# Side-chain recognition between a nanobody and a DUF371 protein

The target is a DUF371 domain-containing protein from the TACK group: MIVYEEVEAHGHPNIQAKHRTTIEITKDEEVTLRGDCIIGVKANKSVYDLSDSFKNSLKTDYSILVIVLETNNYREIILAQGSCNLVLGDNRRIIIRKSNYIEPATIGIKANKAAHDLDRKLVKELKDPGTILKIKLYVINSLELDKLVEFYT

The starting binder is a nanobody of 124 residues: QVQLQQSGGGLVQAGGSLRLSCAASGRTSGIIYVGWFRQAPGKEREFVGGIILGDGSTTYADSVRGRFTISRDDAKATVYLQMNSLKPEDTAVYYCATLVLYRSRSGVSFPAIWGQGTQVTVSS

Co-folded model of the target and the binder:
Amino acid sequence: MIVYEEVEAHGHPNIQAKHRTTIEITKDEEVTLRGDCIIGVKANKSVYDLSDSFKNSLKTDYSILVIVLETNNYREIILAQGSCNLVLGDNRRIIIRKSNYIEPATIGIKANKAAHDLDRKLVKELKDPGTILKIKLYVINSLELDKLVEFYT
Amino acid sequence: QVQLQQSGGGLVQAGGSLRLSCAASGRTSGIIYVGWFRQAPGKEREFVGGIILGDGSTTYADSVRGRFTISRDDAKATVYLQMNSLKPEDTAVYYCATLVLYRSRSGVSFPAIWGQGTQVTVSS
């Protein structure tokens, strides 16, 4: 079974997306130039706001996390995994990391892309405060591939 | 469409080794994960191990950890299962399965595509 969440965030002129190991989405409205992992602000959800079903699906070592980022003209796909050690308690942020480091905002570890890996054309659109960033999150249990139902969103 | 061709099975004595292959063809760029499963006679299919093709992270069932290794050759779109220190209880039909990311106009889907299966028999 595939478990789904959708988060909506907005662009900001100070988004640089240059961080080499991390992606962050935040409910905060402000971004300084030091916040080079932030790719979306004014998010409608933090980790706290994700459903219990979604959070439980991430808390295994067999979870595959697929992250689809969409702006008006561009799409980026990021692969990561969950962990039985995830905390999932932060009330401001959502974080994806290339490393295996976990803090309360971390929803994905061992990611194949961080902020610096994103298409620069997508990042250019994220500099516009009017841009809506859709963040679509899919969790797949690798133990249950024979039980998958096709999912369209 | 993605098609999978499995190879490498057979008969081996306990303690021996085999390497299974899962070669993908067709529109392989959408493959995000490859898993290995096995089914012994009279038993349910069980997970053996898998690899996320993004960062190459591997995961193994406890029964095979330390004995089986998954690797890949991206140029050949092929994933391997190296099975060492084989035991009679490893006897099964082994399947590879891929998780394929497919984009449609209305969203995304993640169909699982299964290989045909390969018999592995470990004699005592």

Numbering is sequential along each chain, not by an antibody scheme. The site centers on hydrophobic strand residues of the target, including I64, V66, I77, L79, Y138 and I140. The nanobody's CDR1 and CDR2 loops cover target I64 and L79, while CDR3 extends across target I77 and I140 to the target's C-terminal tail. Framework aromatics rest against target Y62, L143 and the helical L145.

All structures and binding effects described here come from computation, and none has been measured. Each mutant is made from, and compared with, the best nanobody so far, called the reference.

## 1. Positions 33 and 54

Y to R at position 33 with G to F at position 54 is predicted to destabilize the complex greatly. Binder R33 hydrogen-bonds to target S142 but loses the tyrosine's contact with target L145. Binder F54 adds packing on target L79, A80 and Q81. A charge beside hydrophobic residues may be costly, though the two effects cannot be separated.

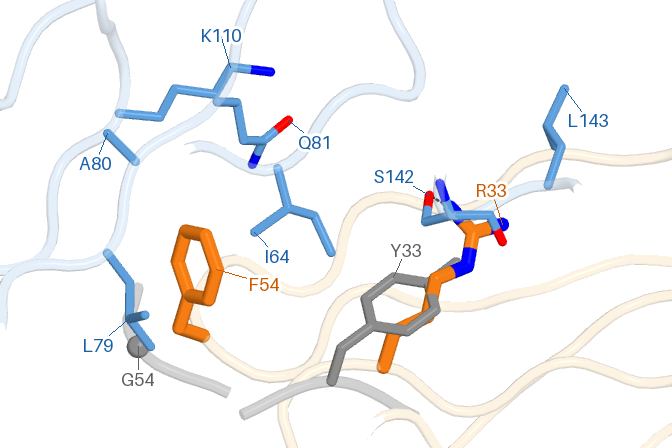
Y to R at position 33 and G to F at position 54, with old side chains gray, new ones orange, and target residues, including I64, L79 and S142, blue. Each close-up shows one of several predicted models, with close polar atoms joined by dashes; only those that persist from model to model count as bonds in the text.

## 2. Positions 57, 107 and 108

Combining S to D at position 57, G to D at position 107 and V to A at position 108 gives a large predicted loss. Binder D57 gains a salt bridge to target K110, but binder residues 107 and 109 lose their hold on target T153 and Y152, respectively. Loosening of the tail may outweigh the new ion pair.

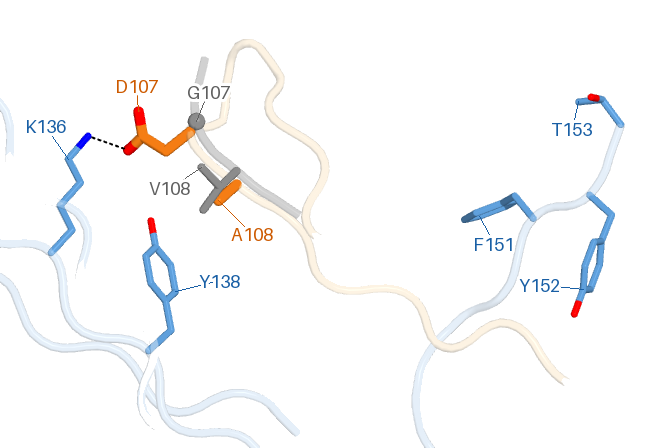
V to A at position 108 and G to D at position 107, beside target Y138, Y152 and T153.

## 3. Positions 59, 103 and 109

With T to I at position 59, R to L at position 103 and S to R at position 109, predicted affinity is essentially unchanged. Binder I59 still meets target Y62, and binder L103 removes a like charge near target R75. Binder R109 trades a backbone hydrogen bond with target F151 for a salt bridge to target E150. The starting design remains the reference.

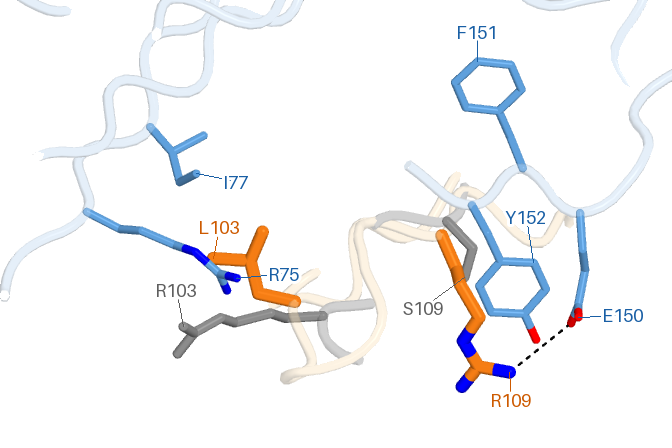
S to R at position 109 and R to L at position 103, with target R75, I77 and E150.

## 4. Positions 52, 59 and 104

The mutant carrying I to V at position 52, T to V at position 59 and S to A at position 104 is predicted to bind more weakly. Binder V59 keeps its contact, while binder A104 exchanges target Y152 for a backbone hydrogen bond to target R75. The likeliest cost is at binder V52, which no longer reaches the hydrophobic target pair I64 and L79.

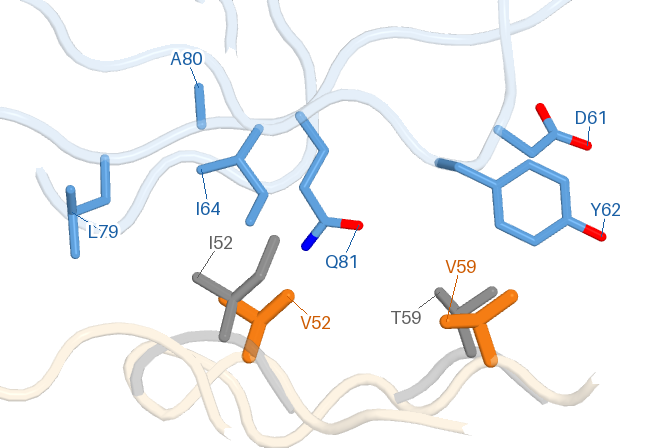
I to V at position 52 and T to V at position 59, near target Y62, I64 and L79.

## 5. Positions 55 and 106

D to T at position 55 with S to G at position 106 is predicted to stabilize the complex. Binder D55 lies against target K110 without a salt bridge, whereas threonine settles on target L79 and N112, a mixed surface that plausibly suits its methyl and hydroxyl. Binder G106 adds a backbone hydrogen bond to target T153. Either replacement may contribute, and both enter the reference.

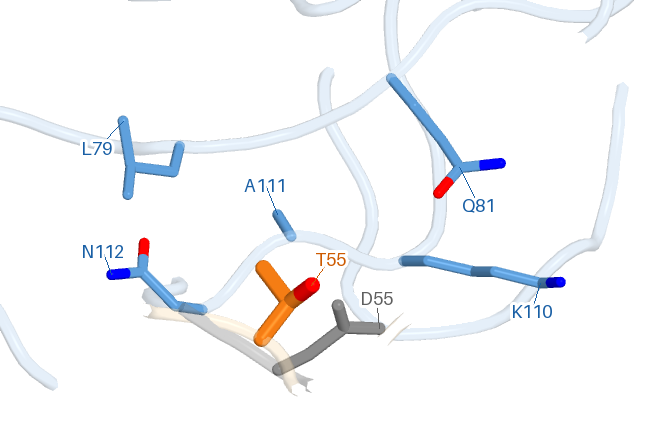
D to T at position 55, among target L79, K110 and N112.

## 6. Positions 105, 111 and 112

R to A at position 105, P to T at position 111 and A to V at position 112 together bring a predicted gain. Binder V112 packs against target L148, which alanine only grazes, and binder Y60 and G107 gain backbone hydrogen bonds. Binder residues 105 and 111 have little or no target contact but could influence loop shape. The credit cannot be divided, and all three are carried forward.

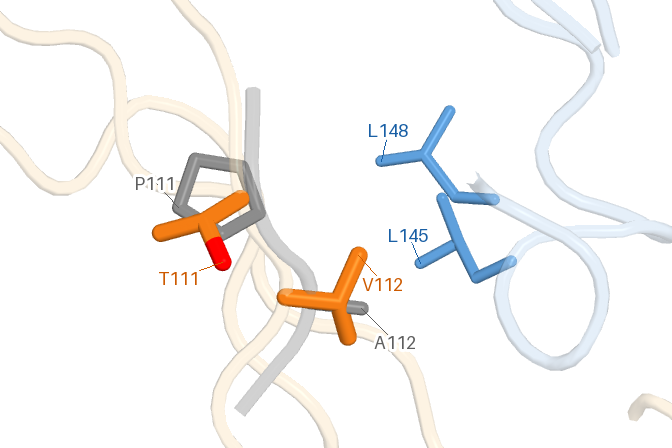
A to V at position 112 and P to T at position 111, with target L145 and L148.

## 7. Positions 54, 55 and 108

G to S at position 54, T to S at position 55 and V to I at position 108 leave predicted affinity about level. Binder S54 takes over the contacts with target L79 and N112 that residue 55 gives up, suggesting compensation between neighbors. Binder I108 retains its packing but loses a backbone hydrogen bond to target T153. The reference stands.

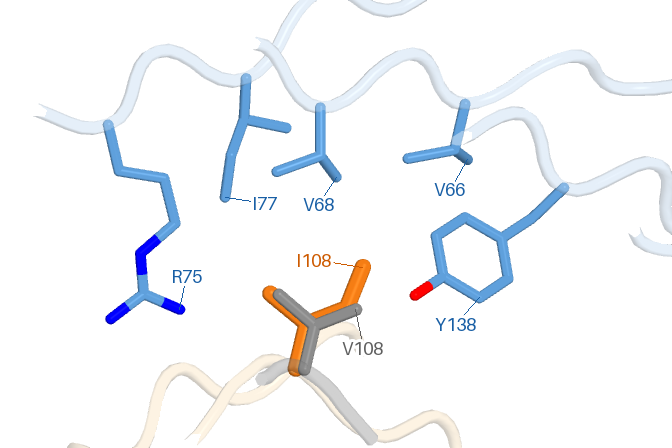
V to I at position 108, facing target V68 and Y138.

## 8. Positions 33, 105 and 110

After Y to N at position 33, A to L at position 105 and F to Y at position 110, predicted affinity is much lower. Binder N33 keeps only target I64, and binder L105 makes no lasting contact. Binder Y110 leaves target I2, Y138 and I140. Two aromatic contact sites erode at once, and either could explain the loss.

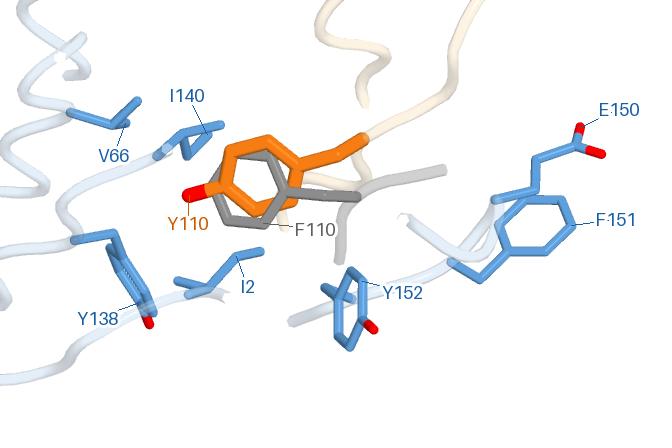
F to Y at position 110, with target I2, V66, Y138 and I140.

## 9. Positions 55 and 108

T to A at position 55 with V to I at position 108 is predicted to be roughly neutral. Binder A55 keeps target N112 but releases L79, while binder I108 keeps target Y138 but releases V68. These positions appear to tolerate modest changes in size. Neither replacement is retained.

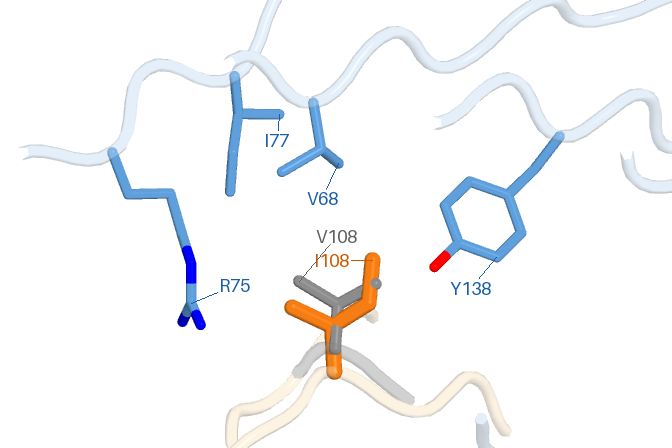
V to I at position 108, near target V68, I77 and Y138.

## 10. Positions 101, 106 and 110

L to Q at position 101, G to S at position 106 and F to R at position 110 are predicted to destabilize the complex severely. The mutant cannot be placed reliably on the target, so its contacts are unknown. In the reference, binder L101 covers target I77 and binder F110 sits among target I2, V66, Y138 and I140. Such surroundings probably accommodate an amide or a charge poorly.

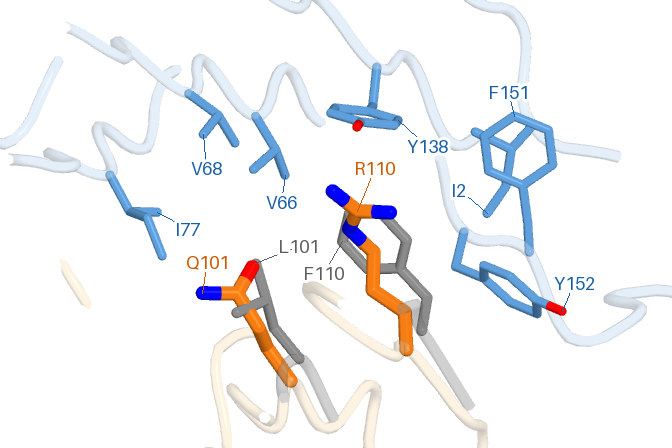
F to R at position 110 and L to Q at position 101, with the mutant overlaid on the reference pose near target V66, I77 and Y138.

## 11. Positions 106 and 110

G to Y at position 106 with F to Y at position 110 lowers predicted affinity. Binder Y106 makes a backbone hydrogen bond to target K136. Binder Y110 preserves the ring's packing here, but its backbone hydrogen bond to target F151 disappears. The added hydroxyl may fit the hydrophobic cluster poorly, although losing glycine's flexibility could also matter.

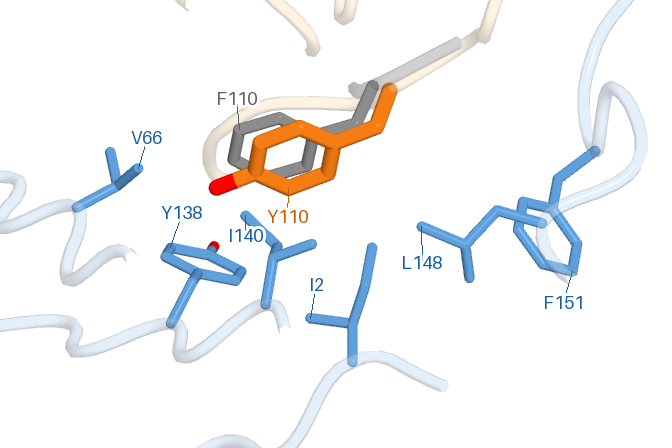
F to Y at position 110, beside target I2, V66, I140 and F151.

## 12. Positions 33, 101 and 110

A nanobody with Y to F at position 33, L to E at position 101 and F to L at position 110 is predicted to bind far more weakly. Its pose shifts, leaving binder F33 in only glancing contact and binder L110 on target I77, away from the original cluster. Binder E101 pairs with target K113 but also approaches the like charge of target E76. The rearrangement obscures individual effects.

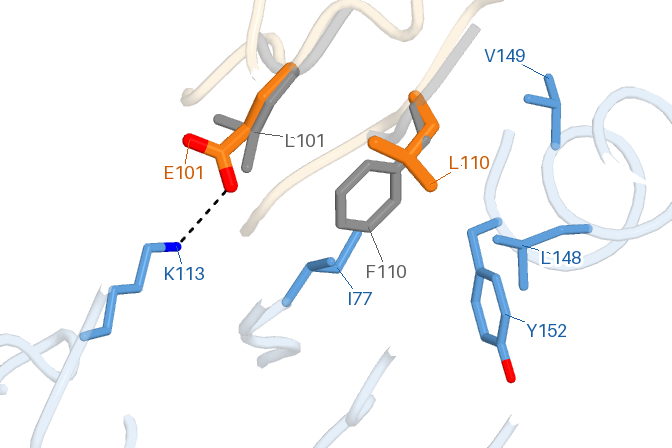
F to L at position 110 and L to E at position 101, with the reference overlaid on the new pose near target I77 and K113.

## 13. Positions 104, 107 and 108

S to Y at position 104, G to P at position 107 and V to E at position 108 produce no clear predicted change. Binder E108 abandons the valine's contacts, but binder Y104 spreads over target V68, R75 and I77, and binder P107 meets target Y4. New packing seems to offset what is lost. The reference is kept.

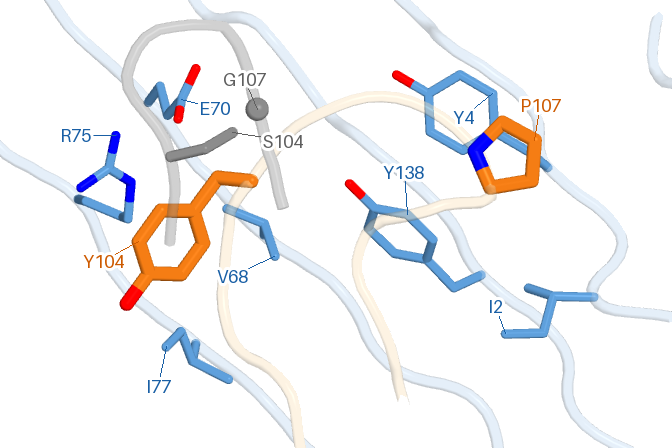
S to Y at position 104 and G to P at position 107, with the reference overlaid on the new pose near target Y4, V68, R75 and I77.

## 14. Positions 59 and 99

T to V at position 59 with L to S at position 99 incurs a large predicted loss. Binder V59 still touches target Y62, although the backbone hydrogen bond of binder Y60 is gone. Binder S99 scarcely reaches target I140, which leucine covers. Uncovering that hydrophobic side chain is a plausible main cause.

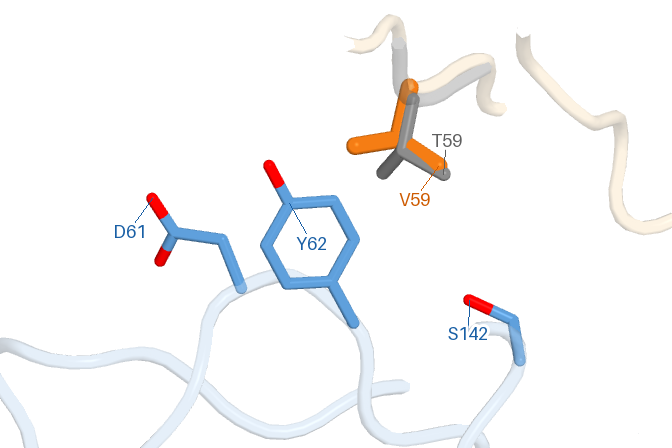
T to V at position 59, next to target D61 and Y62.

## 15. Positions 33, 103 and 104

With Y to K at position 33, R to L at position 103 and S to R at position 104, predicted affinity is far lower. Binder L103 stays on target I77, and binder R104 adds contacts with target R75 and Y152. Binder K33 keeps the hydrogen bond to target S142 but, like arginine, loses target L145. That bond alone apparently cannot substitute for the ring.

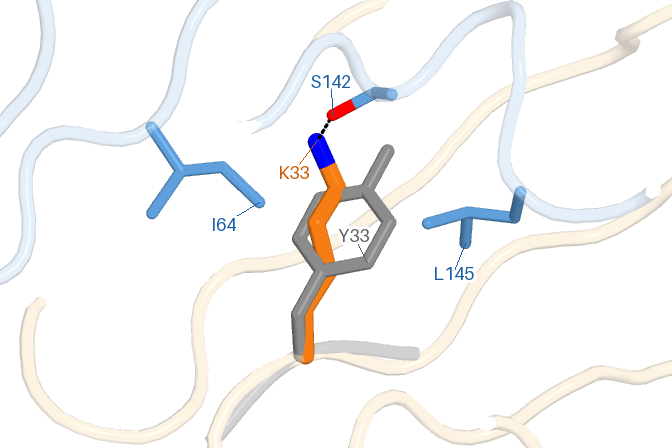
Y to K at position 33, among target I64, S142 and L145.

## 16. Positions 54, 55 and 107

G to L at position 54, T to G at position 55 and G to A at position 107 are predicted to destabilize the complex strongly. Binder L54 takes over target L79 and N112, much as serine does in mutant 7. Here, however, binder I52 loses target I64, and binder residues 60 and 107 lose backbone hydrogen bonds. Leucine's bulk may displace CDR2, though the other replacements could contribute.

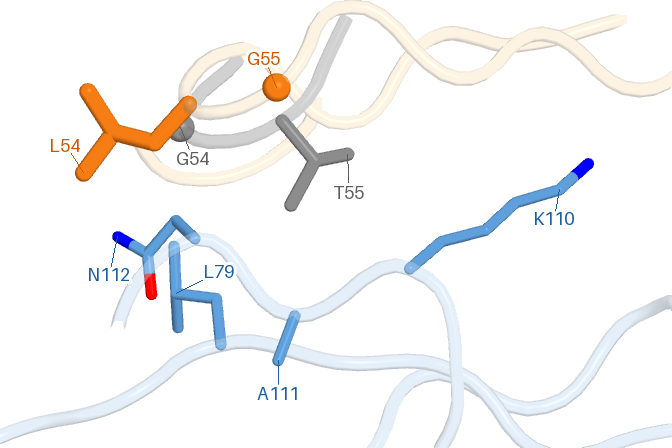
T to G at position 55 and G to L at position 54, beside target L79 and N112.

## 17. Positions 32, 109 and 110

I to E at position 32, S to N at position 109 and F to V at position 110 give a steep predicted loss. Binder V110 keeps the backbone hydrogen bond to target F151 but no longer reaches the hydrophobic cluster, and binder E32 brings a charge against target L79. Both probably cost more than binder N109 recovers by hydrogen-bonding to target E150.

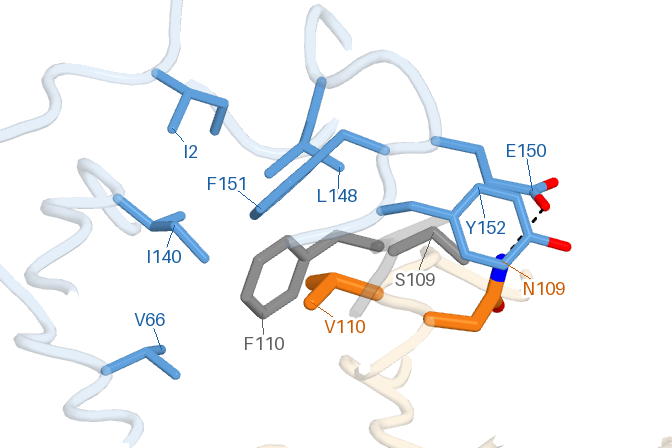
F to V at position 110 and S to N at position 109, with target V66, I140, E150 and F151.

## 18. Positions 33 and 55

The mutant with Y to V at position 33 and T to E at position 55 is predicted to bind much more weakly. Binder V33 retains target I64 and L145 but loses S142, having no hydroxyl to offer. Binder E55 leaves target L79 and N112 for K110, resembling the original aspartate. Contacts with target Y62 also vanish, so the disturbance appears to spread.

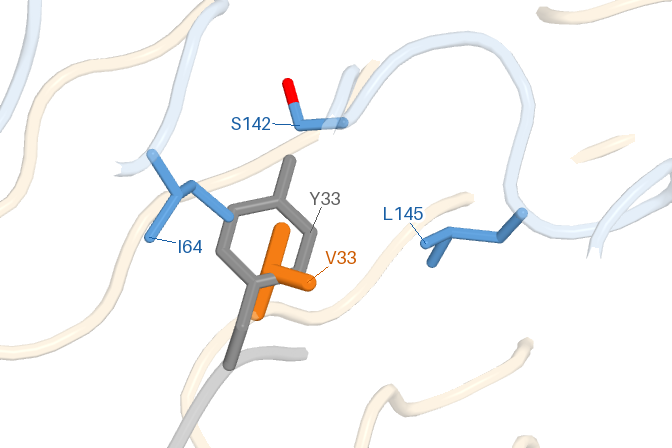
Y to V at position 33, facing target I64, S142 and L145.

## The final design

Mutant 6 is the best overall and is predicted to bind far more tightly than the starting nanobody. It carries D to T at position 55, R to A at position 105, S to G at position 106, P to T at position 111 and A to V at position 112.

Its sequence is: QVQLQQSGGGLVQAGGSLRLSCAASGRTSGIIYVGWFRQAPGKEREFVGGIILGTGSTTYADSVRGRFTISRDDAKATVYLQMNSLKPEDTAVYYCATLVLYRSAGGVSFTVIWGQGTQVTVSS

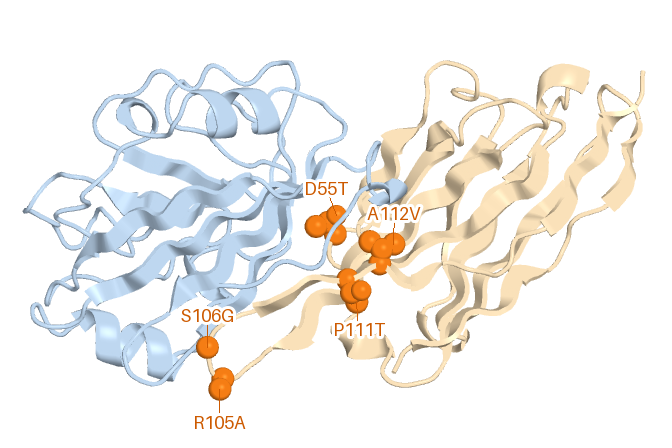
The whole final complex, with the target pale blue, the binder pale orange and side chains that differ from the start as orange spheres.

## What this target wants from a binder

The predictions favor hydrophobic coverage of the target's strands, although every mutant combines replacements and individual preferences are therefore inferred. Two binder aromatics appear central. Tyrosine at position 33 packs against target I64 and L145 while hydrogen-bonding to target S142. Phenylalanine at position 110 fits among target I2, V66, Y138 and I140. Every mutant altering either shows a predicted loss.

Around them, the predictions favor large aliphatic side chains: binder I32 and I52 over target L79, binder L99 on target I140 and binder L101 on target I77. At the edges, they favor small uncharged residues at binder positions 54 and 55, and binder V112 against target L148. Binder positions 103 to 109 appear more adaptable, particularly when new contacts replace lost ones.

The predictions argue against shortening the central hydrophobic side chains, exchanging them for charged or polar ones, or putting bulk at binder position 54. No mutant with an added salt bridge shows a predicted gain, so preserving the aromatic and aliphatic packing comes first.